# A minibinder against the strands and tryptophan loop of CsgE

The binder covered a patch of CsgE, a curli assembly and transport component from Salmonella typhi, where strands with exposed aromatic side chains lay between a helix and a loop bearing tryptophan and arginine. All structures and binding outcomes described here came from computation, and none was measured.

Target sequence: NEVEVEVPGLLTDHTVSSIGHEFYRAFSDKWESEYTGNLTINERPSARWGSWITITVNQDVIFQTFLFPMKRDFEKTVVFALAQTEEALNRRQIDQTLLSTSDLARDEF

Starting binder, 69 residues: MEEEFEELYRERMAKAGEEDREFLEAMRRIFLEALRRYKAAGGDKKKAEPFEDQMKQLIEILEYSLALQ

Backbone model:
């Protein structure tokens, strides 16, 4: 059941500019994670500053960066985003396990 | 590198409208996190390099915006 789930439940594209869509496409093409929740890739474009990219889980920003206006170092930025998002998801899962362990309804009781 | 970023940041914030201020504040948050991660890498150049690159990119974005004014 390695069927690629359509955007809902895995990756959601909320980008708006051409470079933002390009980021989403490159990210999603390379995204290989066992994370089962929904990730949303968001963009606030600016002609002056470039695009402010945020990657969110349930409205929590787990990674953010800026896309340089002229696509400088674009591939490096995508690779960095993939690595940092995976690392952030791993930390998030560890933190959630620790919080669950400390609750009175923990499975370990 | 931190001093260079902060000087550019202050210069841009001094002229910033509300929307530009939000972008600048986001860039500063990202820069400071990258700096923290860079320092936390403890001399491991492979782990530190992406954060150094991120800091350099943010400085270039601020410099680029000046050239457009």
């Amino acid at each position: 059941n390695e069927v690629e789930v359509e955007v809902p439940g895995l990756l959601t594209d909320h980008t708006v500019s051409s470079i933002g869509h390009e980021f989403y496409r490159a990210f999603s093409d390379k995204w290989e994670s066992e994370y089962t929740g929904n990730l949303t890739i968001n963009e606030r474009p600016s002609a002056r500053w470039g695009s402010w990219i945020t990657i969110t889980v349930n409205q929590d920003v787990i990674f953010q960066t800026f896309l340089f206006p002229m696509k400088r170092d674009f591939e490096k930025t995508v690779v960095f985003a993939l690595a940092q998002t995976e690392e952030a998801l791993n930390r998030r899962q560890i933190d959630q396990t620790l919080l669950s362990t400390s609750d009175l309804a923990r499975d370990e009781f | 590198m931190e001093e260079e970023f902060e000087e550019l940041y202050r210069e841009r914030m001094a002229k910033a409208g509300e929307e530009d201020r939000e972008f600048l504040e986001a860039m500063r948050r990202i820069f400071l996190e990258a700096l923290r991660r860079y320092k936390a890498a403890g001399g491991d150049k492979k782990k530190a390099e992406p954060f150094e690159d991120q800091m350099k990119q943010l400085i270039e974005i601020l410099e680029y915006s000046l050239a457009l004014q």

The binder's second and third helices lay across target W52 and F66 in the strands, reaching R48 and W49 in the loop and F80 in the helix. Throughout, names such as W49 denote target residues, while binder residues go by position. Each mutant was made from the parent sequence, the best design up to that point.

## The aromatic center

The first mutant changed F to L at position 51, which had touched F80 and Q84, and I to W at position 61, which had touched W49, F66 and F68. Predicted affinity fell. The tryptophan hydrogen-bonded to the W49 backbone but left F66, and the leucine lost Q84, so either may have fitted less snugly.

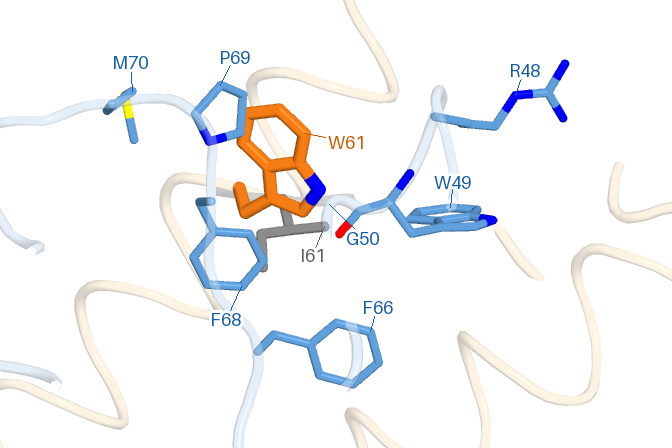
I to W at position 61 near W49, F66 and F68, with the old side chain gray, the new one orange and target residues blue. These views use one predicted model apiece and draw its polar contacts as dashes; a bond that most other predictions lack is treated as absent in the text.

Next came F to D at position 23, L to F at 24 and R to M at 29. The original phenylalanine had nestled among R44, P45, S46, W49, W52 and F66, while position 24 met W49 and 29 grazed W52. The modelled interface deteriorated. Aspartate formed a salt bridge with R44 but lost P45, S46 and W52, probably a poor exchange for a buried ring.

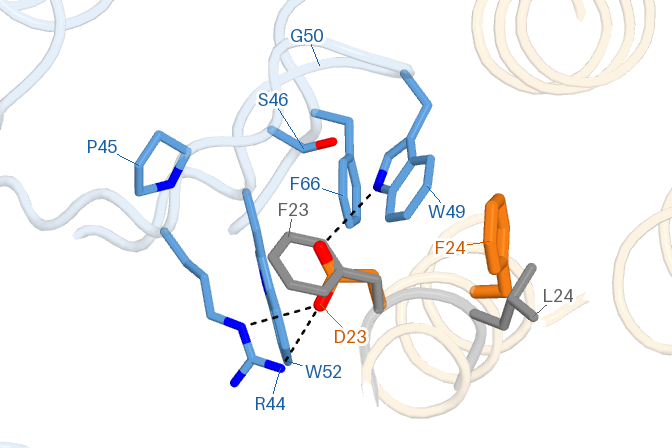
F to D at position 23 and L to F at 24, beside R44, W49 and W52.

F to I at position 23 was combined with M to K at 27, which had rested on W49 and F66, and E to D at 60, which had met F68 and R72. The predicted loss was large. Isoleucine kept only the aromatic partners, and although lysine bonded to the W49 backbone, placing its charge among rings was probably costly.

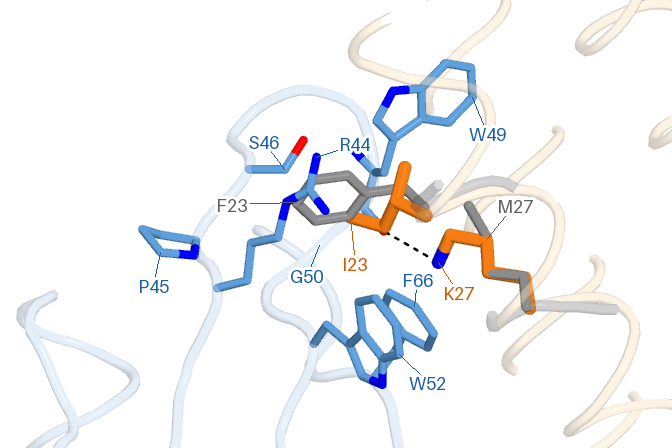
F to I at position 23 and M to K at 27, with W49, W52 and F66.

Another mutant carried F to L at position 23, Q to M at 54, against F80, and S to A at 65, against W49. It was inferior by the score. Methionine stayed on F80 and alanine added R48, but leucine missed P45 and S46, perhaps leaving that hollow underfilled.

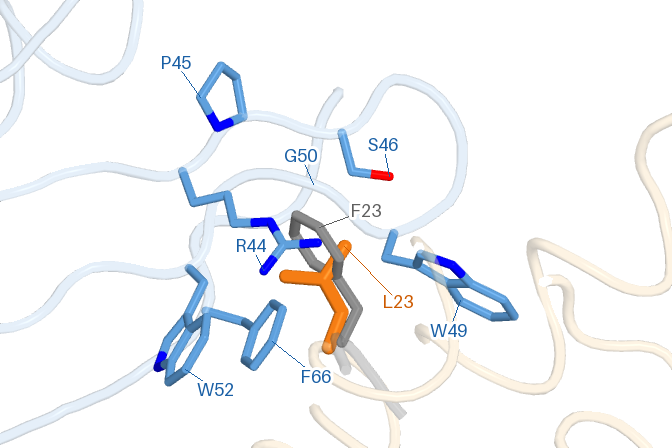
F to L at position 23 among R44, W49, W52 and F66.

F to M at position 23 came with E to L at 60 and Y to L at 64, whose ring had covered F68, P69 and M70. Predicted affinity held about level, and the starting design remained the parent sequence. Methionine retained the phenylalanine's partners except P45, suggesting that a long, flexible side chain could follow the same surface.

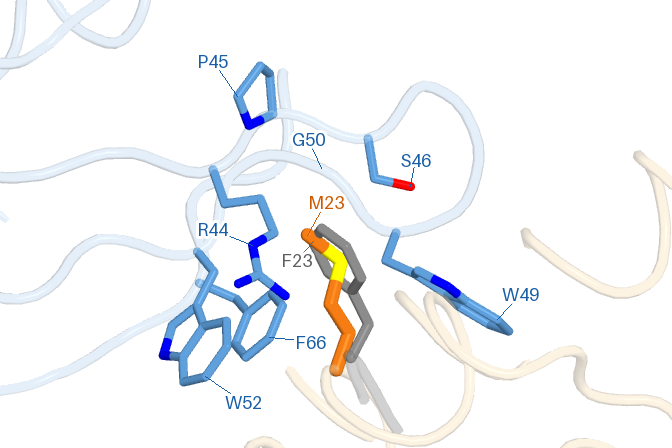
F to M at position 23, with S46, W49, W52 and F66.

## The strand edge and the neighboring rings

The next mutations were Q to K at position 57, S to A at 65 and L to A at 68. Glutamine had bonded to the F66 backbone, serine had touched W49, and leucine had no stable partner. A slight predicted gain followed, and all three were kept. Lysine preserved the backbone bond and added hydrogen bonds to T65 and T77, a plausible benefit, though it was not tested alone.

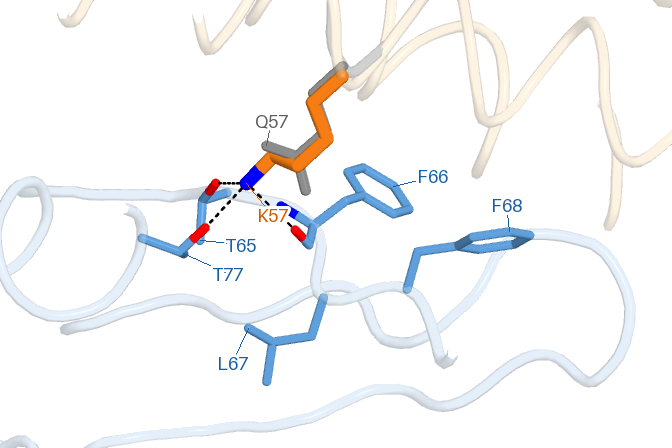
Q to K at position 57 beside T65, F66 and T77.

On this parent sequence, F to I at position 23, in the aromatic hollow, was paired with L to F at 24, on W49. The predicted effect was negative. Isoleucine touched only W49 and F66, and position 20 lost its salt bridge to R48, suggesting a poorer fit around the loop.

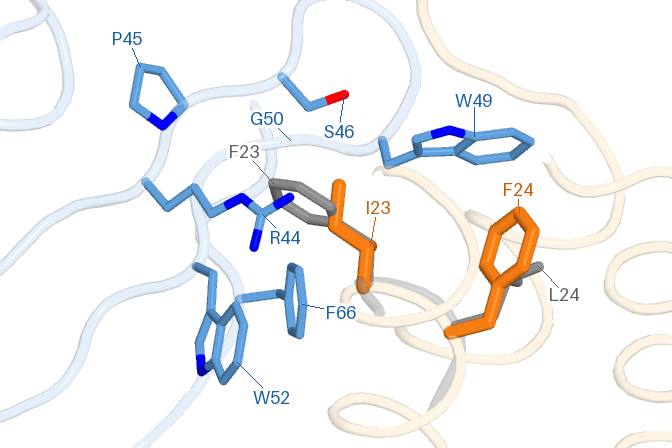
F to I at position 23 and L to F at 24, near W49 and F66.

D to F at position 20 replaced that partner of R48, which had also hydrogen-bonded to W49. With it came F to L at 51, on F80 and Q84, and Y to M at 64, on F68. Predicted affinity fell steeply. The binder could not be placed reliably, so any role for the lost aspartate remained conjecture.

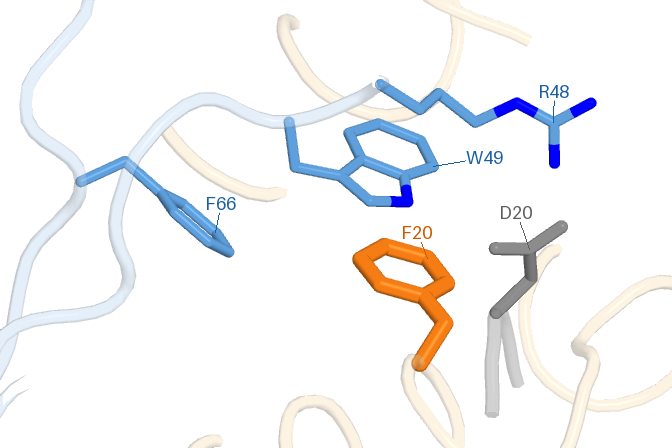
D to F at position 20, with R48, W49 and F66.

F to I at position 23 returned alongside Y to L at 64, a contact for F68. The predicted effect was about neutral, and neither was kept. Leucine still met F68, while isoleucine reached R44, W49 and F66. Both tolerated replacements at position 23 thus came with leucine at 64, although the contacts showed no clear compensation.

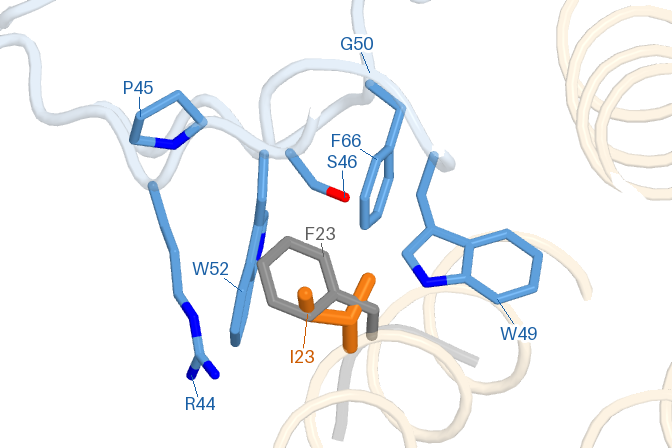
F to I at position 23 beside R44, W49 and F66.

## The binder's tail and the arginine loop

L to P at position 66 and A to P at 67 altered tail residues that had no lasting contact with CsgE. The modelled interface improved, and both entered the parent sequence. Proline 66 lay against R48 and hydrogen-bonded to it through the backbone, while proline 67 only brushed it. Proline restricts backbone motion, so the pair may have held the tail ready for this contact.

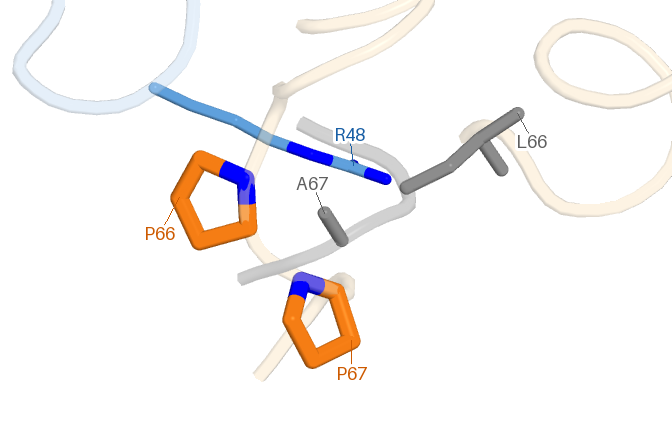
L to P at position 66 and A to P at 67 near R48, with the old binder overlaid on the new pose.

K to Q at position 57 and A to S at 65 restored two starting residues. Lysine had engaged T65, T77, F66 and F68, and alanine W49. This mutant was far inferior by the score. Glutamine kept only the F66 backbone bond, and while serine bonded to the R48 backbone, proline 66 stopped packing against that residue. Either disturbance could have mattered.

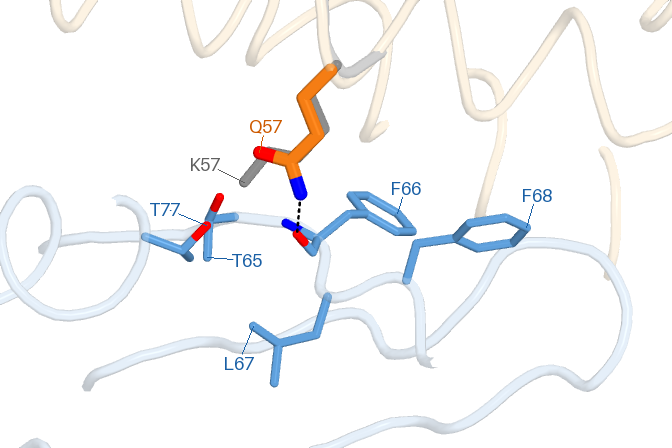
K to Q at position 57, with T65, F66, F68 and T77.

R to M at position 12, which had touched W49 close to the like charge of R48, accompanied K to E at 56, which had no regular partner. Predicted affinity was essentially unchanged, and the parent sequence stood. Methionine still met W49, hinting that the apparent repulsion had cost little.

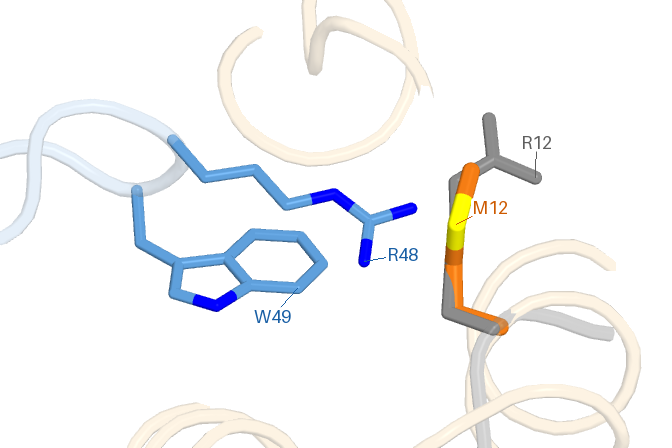
R to M at position 12 next to R48 and W49.

## Across the strands to the target helix

The following mutant combined E to D at position 19, which had skimmed R44, F to I at 23 in the hollow, and K to Y at 57, the partner of T65 and T77. The modelled interface deteriorated sharply. Aspartate gained a salt bridge to R44, but isoleucine held only W49 and F66, and tyrosine lost both threonines. Those losses probably outweighed the new pairing.

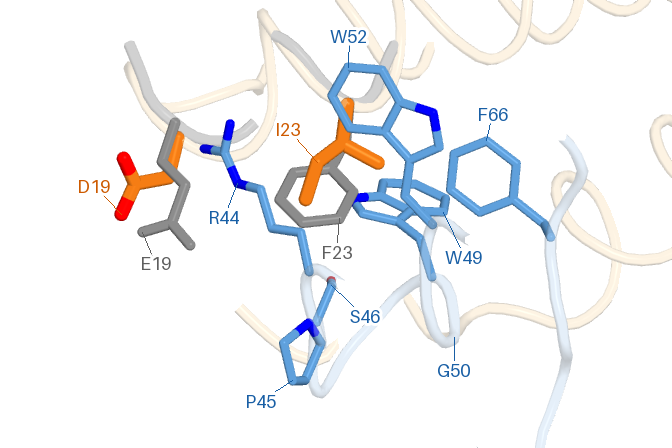
F to I at position 23 and E to D at 19, with R44, W49 and F66.

K to G at position 15, in a binder loop without persistent target contact, was made with Q to E at 54, which had bonded to T65 and rested on F80. Predicted affinity rose, and both were carried forward. Glutamate kept the same partners and glycine had none, so the contacts did not explain the gain. Glycine may have eased the turn, or the added negative charge may have suited this rather basic patch.

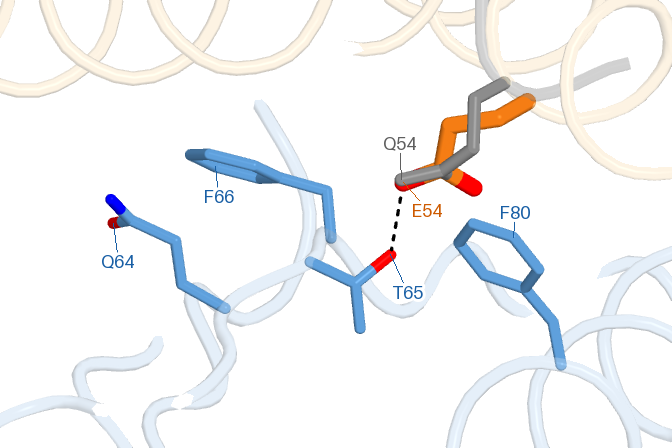
Q to E at position 54 near T65 and F80.

R to Q at position 12, F to K at 23 and M to Y at 27 changed three neighbors of W49, the latter two also touching F66. The predicted effect was strongly negative. Each new residue made hydrogen bonds to the target, but lysine abandoned W52 and F66, and positions 20 and 22 lost polar links to W49 and R44, respectively. The new bonds apparently could not replace the old packing.

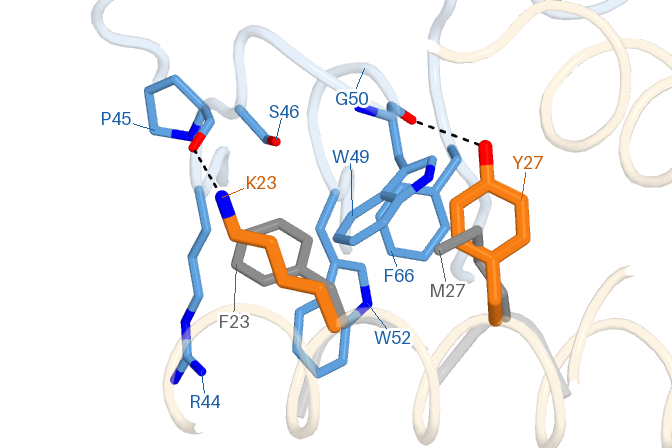
F to K at position 23 and M to Y at 27, among P45, S46, W49 and F66.

F to L at position 23, in the hollow, joined F to Y at 51, on F80 and Q84, and P to L at 66, on R48. The result was a large predicted loss. Tyrosine hydrogen-bonded to Q84 as position 37 lost its own bond there, leucine 23 missed P45 and S46, and leucine 66 let go of R48. A looser tail may have compounded the thinner central packing.

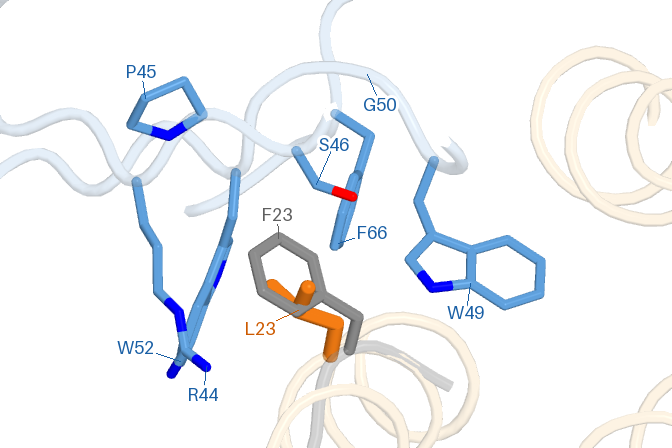
F to L at position 23, with P45, S46, W49 and F66.

## The whole interface

The best design was far superior to the start by the score, and its interface was confidently predicted. It carried K to G at position 15, Q to E at 54, Q to K at 57, S to A at 65, L to P at 66, A to P at 67 and L to A at 68.

Final binder: MEEEFEELYRERMAGAGEEDREFLEAMRRIFLEALRRYKAAGGDKKKAEPFEDEMKKLIEILEYAPPAQ

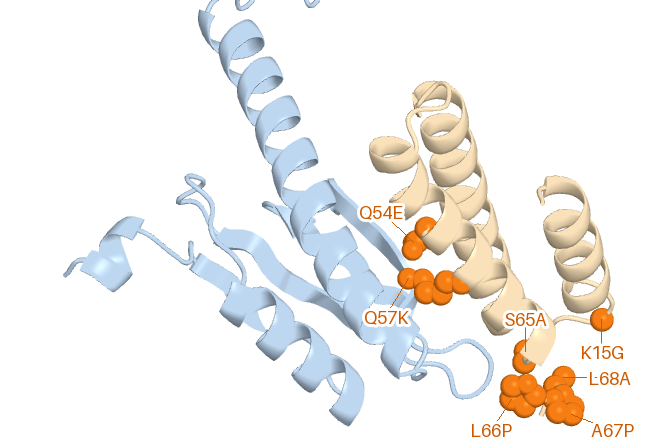
The final complex, with the target pale blue, the binder pale orange and side chains that differ from the start as orange spheres.

The predictions favored a hydrophobic center over W49, W52 and F66, built from phenylalanine at binder position 23, leucine at 24, methionine at 27 and isoleucine at 61, with phenylalanine 51 covering F80. Around it they favored aspartate 20 for R48 and W49, lysine 57 for T65 and T77, prolines at 66 and 67 beside R48, and glutamate 54 together with glycine 15.

They disfavored mutants with charge at positions 23 or 27, larger rings at 24 or 61, or replacements for phenylalanine 51, lysine 57 or proline 66. Because mutations came in groups, these single-position preferences remained inferences. The broader pattern was that new polar bonds accompanied predicted gains only when the central packing was preserved.